Student: The target is an RrF2 family transcriptional regulator from the Rhizobium/Agrobacterium group: MRLKRESEVAIAILAACANAKGGQIRTVEAARAAGTTASFAAQVVPSLVQAGLIEARRGRRGGLALTQPAGDILLGDVIARMQPELIASARTEENLTGRDPTAELCKIVMGADDVIRAYLDRFSIADLANKNRPGPLHQDRRKKGSDHKTYSAKTSLPDGICR

The starting design is an 81-residue minibinder: DEEEEELRKMRAKYTYLLKFFGASDKMLKKFLKKVEKASKKFSAKKLPKAMEKIFDRYLERVEDDDDDDDDDDDDLKLLKQ

Modelled complex:
């Protein structure tokens, strides 16, 4: 997978916003956190604003801020907006009529794109902002239900999920 | 010349970005004046880096909403850095 530098810096800016005390960070400071120049970070900011992922407020109380919680910003969503060719290489349905072998190839490629997107969506900007943790790979949303089963006197597998 | 074209694109890009972040016309004039001074002091090879340093300084001023200053002699500081 070949991320453009713009996409890498965009993700790093989002993580810097997530780490910012008070929820806002200036572009110059976000650039330092991203390991890039202020000029390069400033070039990426308009794309992030246009994508609706940050606001850029002017003035003394201004700065860059996320438009939603960092845990709700999935990496697949960010890449879909910043560099769509990585995960939607064949998603234009108008390219194919579905009558020939190239329609089958497009379906296969769309399946591969979906797998890539599903993997990237296992990670959020909050996971990247927590530098000591790899991501939400350990986040199994079903785990929380197991507490109730412990106290309900049922064993964990009456139906195989848990529950 | 390709070098002049690139420098012109950089100058236009930095002007657009400063406006995006809220720079006033006064601030933009100061920025362009310092870029012009740098173009007389630095070679075409070193000028892009000098322009970037000038942009970074002006971006910080714009984001701070800080209109104070004028250091028209900041060119000497750029030479030291």
């Amino acid at each position: 997978m070949r991320l453009k530098r713009e996409s890498e810096v965009a993700i790093a800016i989002l993580a810097a916003c997530a780490n910012a005390k008070g929820g806002q960070i200036r572009t110059v400071e976000a650039a330092r956190a991203a390991g890039t120049t202020a000029s390069f970070a400033a070039q990426v900011v308009p794309s992030l604003v246009q994508a609706g992922l940050i606001e850029a407020r002017r003035g003394r109380r201004g700065g860059l801020a996320l438009t939603q919680p960092a845990g709700d910003i999935l990496l697949g969503d960010v890449i879909a907006r910043m560099q769509p060719e990585l995960i939607a290489s064949a998603r234009t349905e108008e390219n194919l009529t579905g009558r020939d072998p190239t329609a089958e190839l497009c379906k296969i490629v769309m399946g591969a794109d979906d797998v890539i997107r599903a993997y990237l969506d296992r990670f959020s900007i909050a996971d990247l902002a927590n530098k000591n943790r790899p991501g939400p790979l350990h986040q199994d949303r079903r785990k929380k239900g197991s507490d109730h089963k412990t106290y309900s006197a049922k064993t964990s597998l009456p139906d195989g999920i848990c529950r | 010349d390709e070098e002049e074209e690139e420098l012109r694109k950089m100058r236009a890009k930095y002007t657009y970005l400063l406006k995006f972040f809220g720079a006033s016309d006064k601030m933009l004039k100061k920025f362009l004046k310092k870029v012009e001074k740098a173009s007389k002091k630095f070679s075409a090879k070193k000028l892009p880096k000098a322009m970037e340093k000038i942009f970074d300084r002006y971006l910080e001023r714009v984001e701070d909403d800080d209109d104070d200053d004028d250091d028209d002699d900041d060119d000497l500081k750029l030479l030291k850095q």

Where do they meet?

Tutor: The site includes target helix residues T27, V28, A38, S39, A42, Q43, V45, P46 and V49, with loops carrying R26, T37 and R58 to G62. Binder helix 1 presents K13, Y14, L17, F20 and F21, while helix 3 presents E52, F55, D56, L59, E63 and D64, followed by D65 in a loop. All structures and binding changes here are computational predictions rather than experimental observations.

Student: With the starting design as the baseline, what do the binder substitutions K13->Q and E63->L do?

Tutor: Predicted binding is reduced. E63 lies against target R26 and hydrogen-bonds to the side chain and backbone of target T27, whereas leucine keeps only the packing on T27. Q13 also loses the hydrogen bond to target Q43. Either polar loss could contribute.

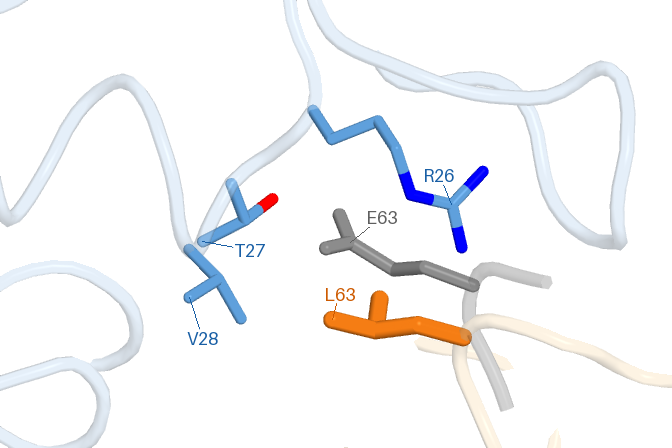
E63->L near target R26, T27 and V28, with the old side chain gray, the new one orange and target residues blue. Each close-up shows one of several predicted models, with close polar atoms joined by dashes; the text follows the consensus of the predictions, so the two can differ.

Student: What about F20->Y with F21->M?

Tutor: The modelled interface deteriorates. Y20 still covers target P46 and V49, but its backbone hydrogen bond to target R58 disappears. M21 retains target A42 and V45 while losing T27, suggesting that a flexible chain spans this patch less fully than a ring.

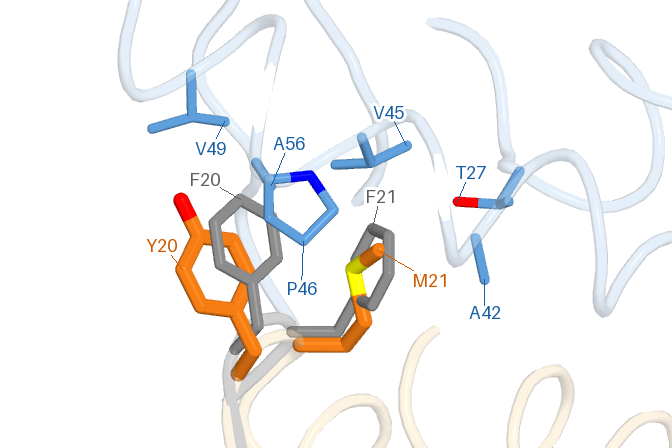
F21->M and F20->Y near target T27, A42, V45, P46 and V49, with the old binder overlaid on the new pose.

Student: And L17->F with F21->W?

Tutor: This is expected to be a much weaker binder. In the baseline, L17 rests on target A42 and Q43, and F21 on target T27, A42 and V45. Larger rings may crowd this shared surface, but there is no reliable pose to confirm that.

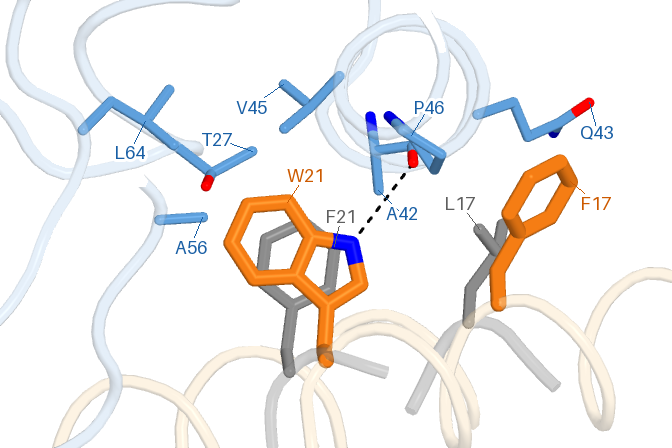
F21->W and L17->F near target T27, A42, Q43 and V45.

Student: How does F21->M fare alongside D65->Y?

Tutor: The predicted effect is negative. M21 keeps target V45 but loses T27 and A42, while Y65 touches target G59 as aspartate does. Both M21 designs shed packing, which points toward phenylalanine, although neither isolates that substitution.

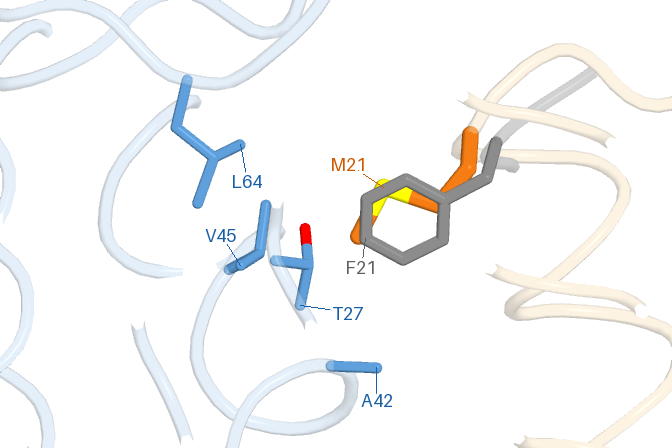
F21->M near target T27, A42, V45 and L64.

Student: What happens with G22->L and L59->V?

Tutor: Predicted binding is sharply reduced. Binder G22, in a loop, only grazes target R58, while L59 sits against target T27 and V28. The new complex is uncertain. Perhaps the loop needs glycine's flexibility, or valine is too short.

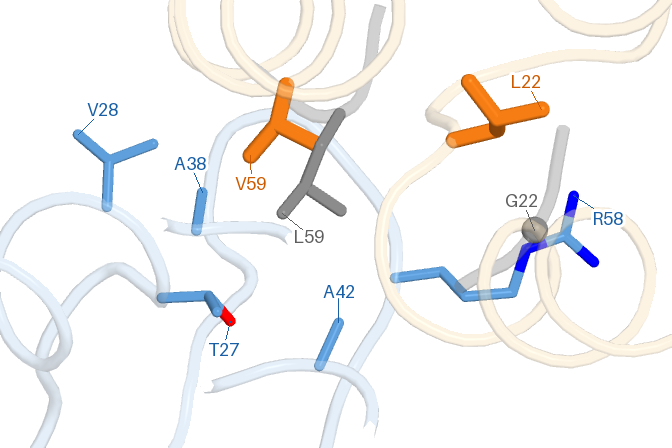
L59->V and G22->L near target T27, V28 and R58.

Student: And F21->V with E52->W?

Tutor: The modelled interface deteriorates greatly, and the binder cannot be placed reliably. The design removes both the ring lying over target T27, A42 and V45 and the carboxylate that hydrogen-bonds to target T37 and S39. Either could matter.

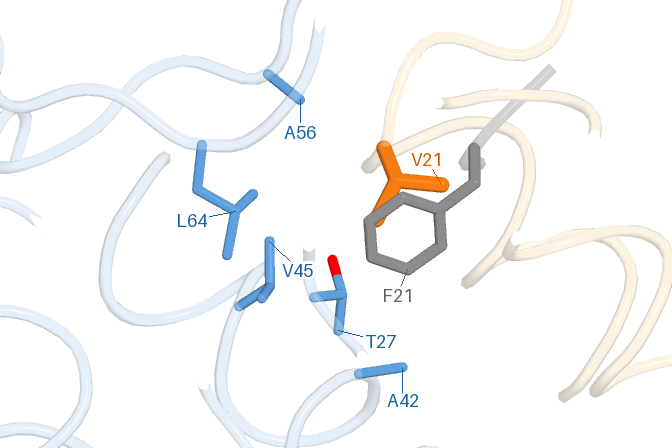
F21->V near target T27, A42 and V45.

Student: What do L17->M and E63->M give?

Tutor: A strongly negative predicted effect, with no dependable pose. Methionine is a poor substitute for E63 in hydrogen bonding to target T27, and it may also fit target A42 and Q43 less well than L17.

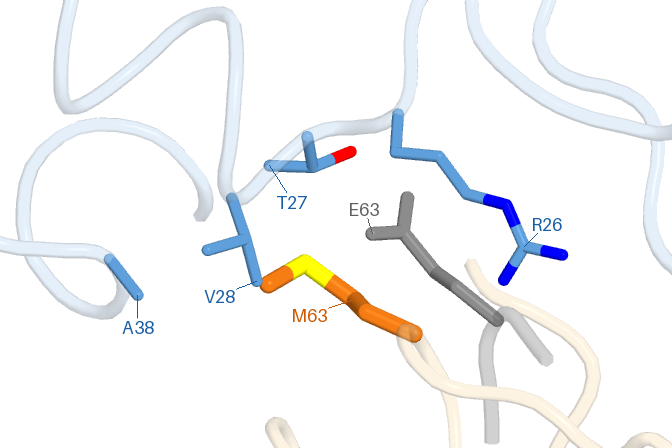
E63->M near target R26, T27 and V28.

Student: How about D56->A with E60->D?

Tutor: Predicted binding is improved, and this becomes the baseline. E60 only brushes target V28, but the shorter D60 packs against it and forms a salt bridge and a backbone hydrogen bond with target R26. Binder A56 gives up aspartate's packing on target A38 and its bond to the S39 backbone. However, binder F55 now reaches A38, and E52 trades its bond to target T37 for bonds to the A38 and S39 backbone. The acids seem better placed, though neither substitution can take sole credit.

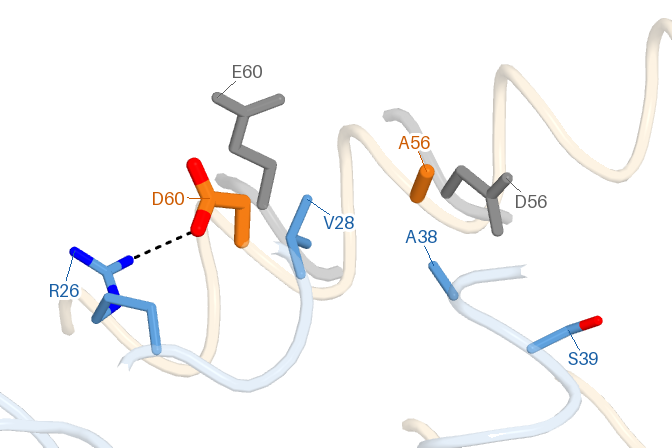
D56->A and E60->D near target R26, V28, A38 and S39.

Student: From that baseline, what about G22->K, E52->M, E63->Q and D65->W?

Tutor: The design is expected to be a far weaker binder. M52 loses the hydrogen bonds to target A38 and S39. Q63 still bonds to target T27 but loses the R26 salt bridge, and W65 loses the salt bridge that D65 makes to target R58 in this baseline. K22 adds packing on R58, apparently too little to offset the missing acids.

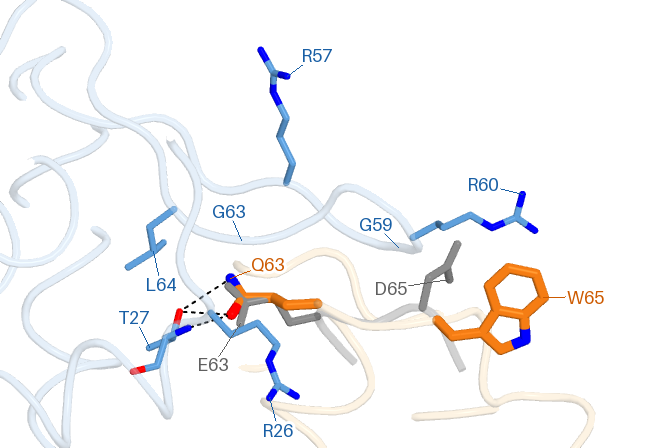
E63->Q and D65->W near target R26, T27, G59 and R60.

Student: And E63->M with D64->F?

Tutor: Predicted binding is greatly reduced. Both original acids form salt bridges with target R26, and E63 also bonds to target T27. The new geometry is unresolved, but hydrophobic replacements cannot supply that charge pairing, a plausible cause.

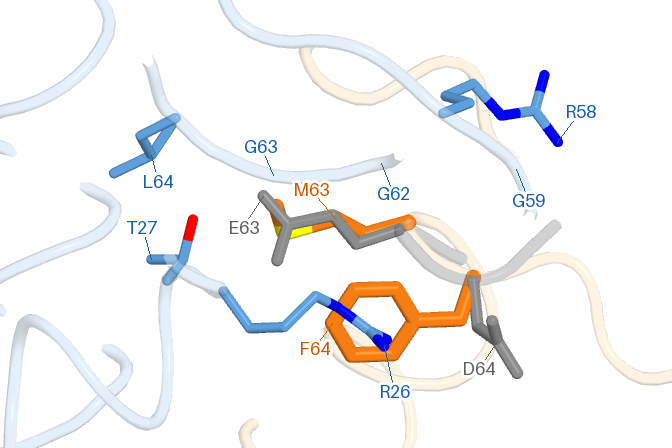
E63->M and D64->F near target R26, T27 and G59, with the variant overlaid on the earlier pose.

Student: What follows from Y14->R, L17->F, F20->L and D64->E?

Tutor: The predicted effect is strongly negative, and no trustworthy pose emerges. The helix 1 substitutions alter residues resting on target S39, A42, Q43, P46 and V49, while E64 lengthens a partner of target R26. Both F17 designs fare badly, but each carries other changes.

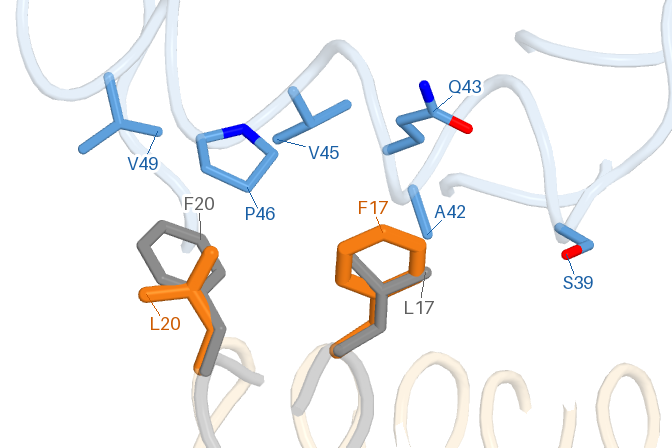
L17->F and F20->L near target A42, Q43, P46 and V49.

Student: What about F20->Q, E52->D, L59->N and D60->S?

Tutor: The modelled interface deteriorates markedly. Q20 loses target V49, N59 scarcely reaches target T27, and S60 gives up the bonds to target R26. D52 still bonds to target S39 but misses the A38 backbone, perhaps because it is shorter.

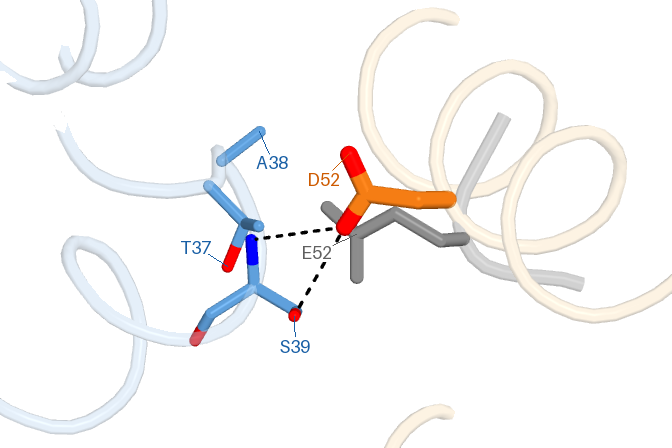
E52->D near target T37, A38 and S39.

Student: And F55->Q with D60->Y?

Tutor: A much weaker binder is expected, with its placement uncertain. Glutamine removes the ring covering target A38, S39 and A42, and tyrosine removes a charge paired with target R26. Either loss could explain the result.

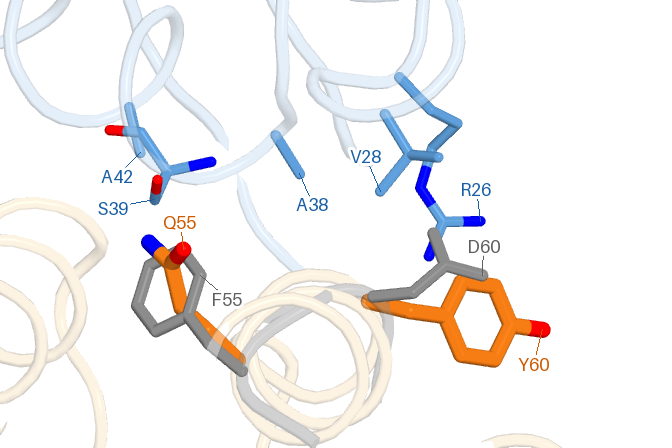
D60->Y and F55->Q near target R26, V28, A38, S39 and A42, with the variant overlaid on the earlier pose.

Student: How do L17->A, F21->L, E52->I and L59->M fare?

Tutor: Predicted binding is severely reduced, and the new contacts cannot be assigned. Smaller side chains at binder positions 17 and 21 probably leave the surface around target A42 poorly covered. Isoleucine also cannot reproduce E52's hydrogen bonds, while the effect of M59 beside target T27 is unclear.

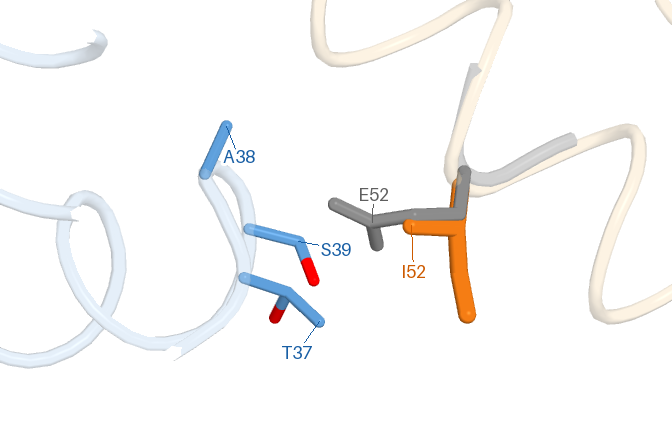
E52->I near target T37, A38 and S39, with the variant overlaid on the earlier pose.

Student: What about T15->V, F20->Y, D64->G and L78->R?

Tutor: The modelled interface improves, making this the baseline. The contacts do not explain why. Y20 keeps target P46 but loses V49, G64 gives up the salt bridge to target R26, and binder positions 15 and 78 have no persistent target contact before or after. Y20 also appears with M21 in a design predicted to be weaker, so tyrosine is not clearly beneficial.

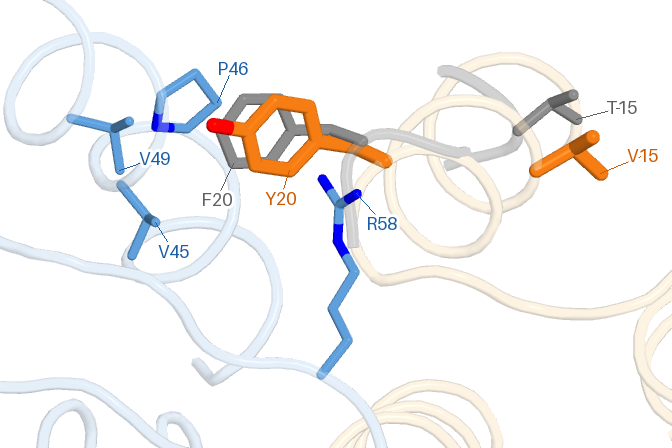
F20->Y and T15->V, shown with target V45, P46, V49 and R58.

Student: From there, what do K13->E, L32->R, D65->G and D67->E do?

Tutor: Predicted binding is essentially unchanged, so the baseline stays. E13 hydrogen-bonds to target Q43 as lysine does, and adds packing there. G65 loosens contact with target G59 and R60, while binder positions 32 and 67 make no lasting contact either way.

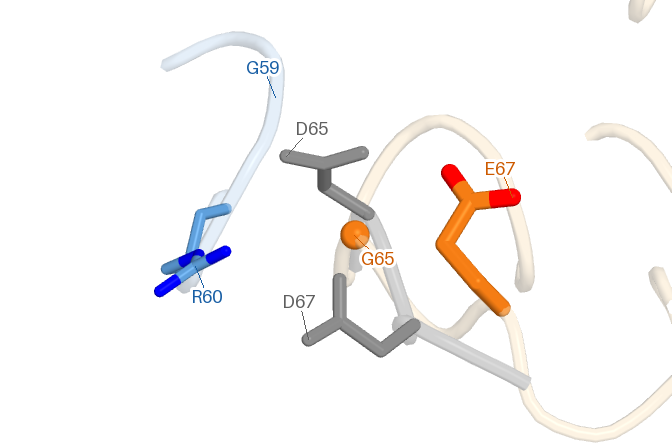
D65->G and D67->E, shown with target G59 and R60.

Student: And K13->E with K46->R?

Tutor: The predicted effect is about neutral, and neither substitution is kept. E13 rests against target Q43 without lysine's hydrogen bond, suggesting that this bond is dispensable. Binder position 46 has no consistent contact with either side chain.

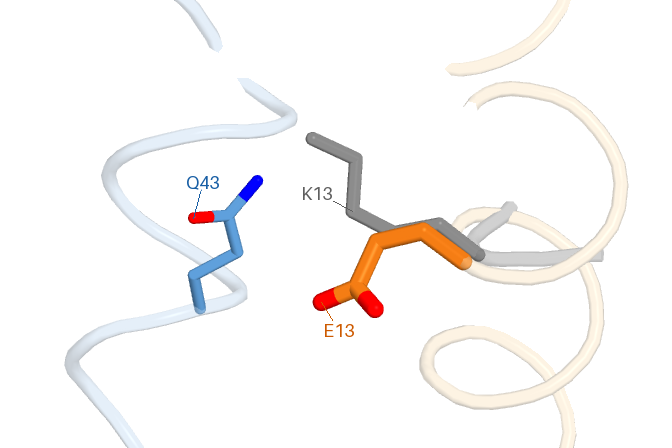
K13->E near target Q43.

Student: Which design is best overall?

Tutor: The one carrying D56->A and E60->D, followed by T15->V, F20->Y, D64->G and L78->R. It is expected to be a much stronger binder than the start, and its interface is predicted with confidence.

Its sequence is: DEEEEELRKMRAKYVYLLKYFGASDKMLKKFLKKVEKASKKFSAKKLPKAMEKIFARYLDRVEGDDDDDDDDDDDLKRLKQ

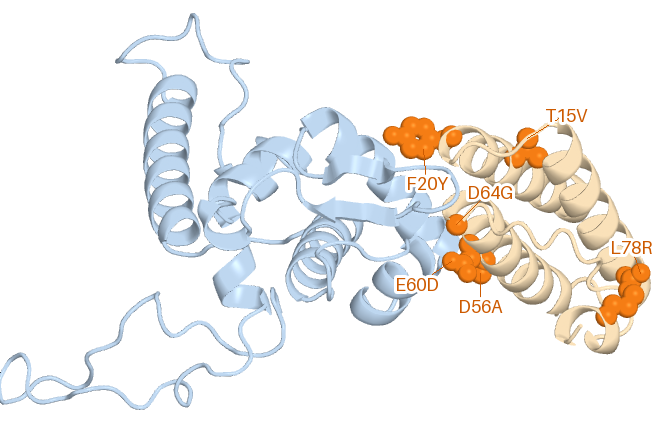
The final complex, with the target pale blue, the binder pale orange and side chains that differ from the start as orange spheres.

Student: So what does this target want from a binder?

Tutor: The predictions favor hydrophobic packing bordered by well-placed acids, though the substitutions come in groups, so individual roles are inferred. Binder L17, F21 and F55 gather around target A42, L59 covers target T27 and V28, and an aromatic residue at binder position 20 rests on target P46.

Among the binder's acids, the predictions favor E52 for hydrogen bonds to target A38 and S39, D60 for pairing with target R26, and E63 for engaging both R26 and T27. Binder positions 13, 56, 64 and 65 appear more tolerant. Designs that resize L17, F21 or L59, make the packing residues polar, or remove the charge at 52, 60 or 63 are predicted to bind less well, so those are the changes to avoid.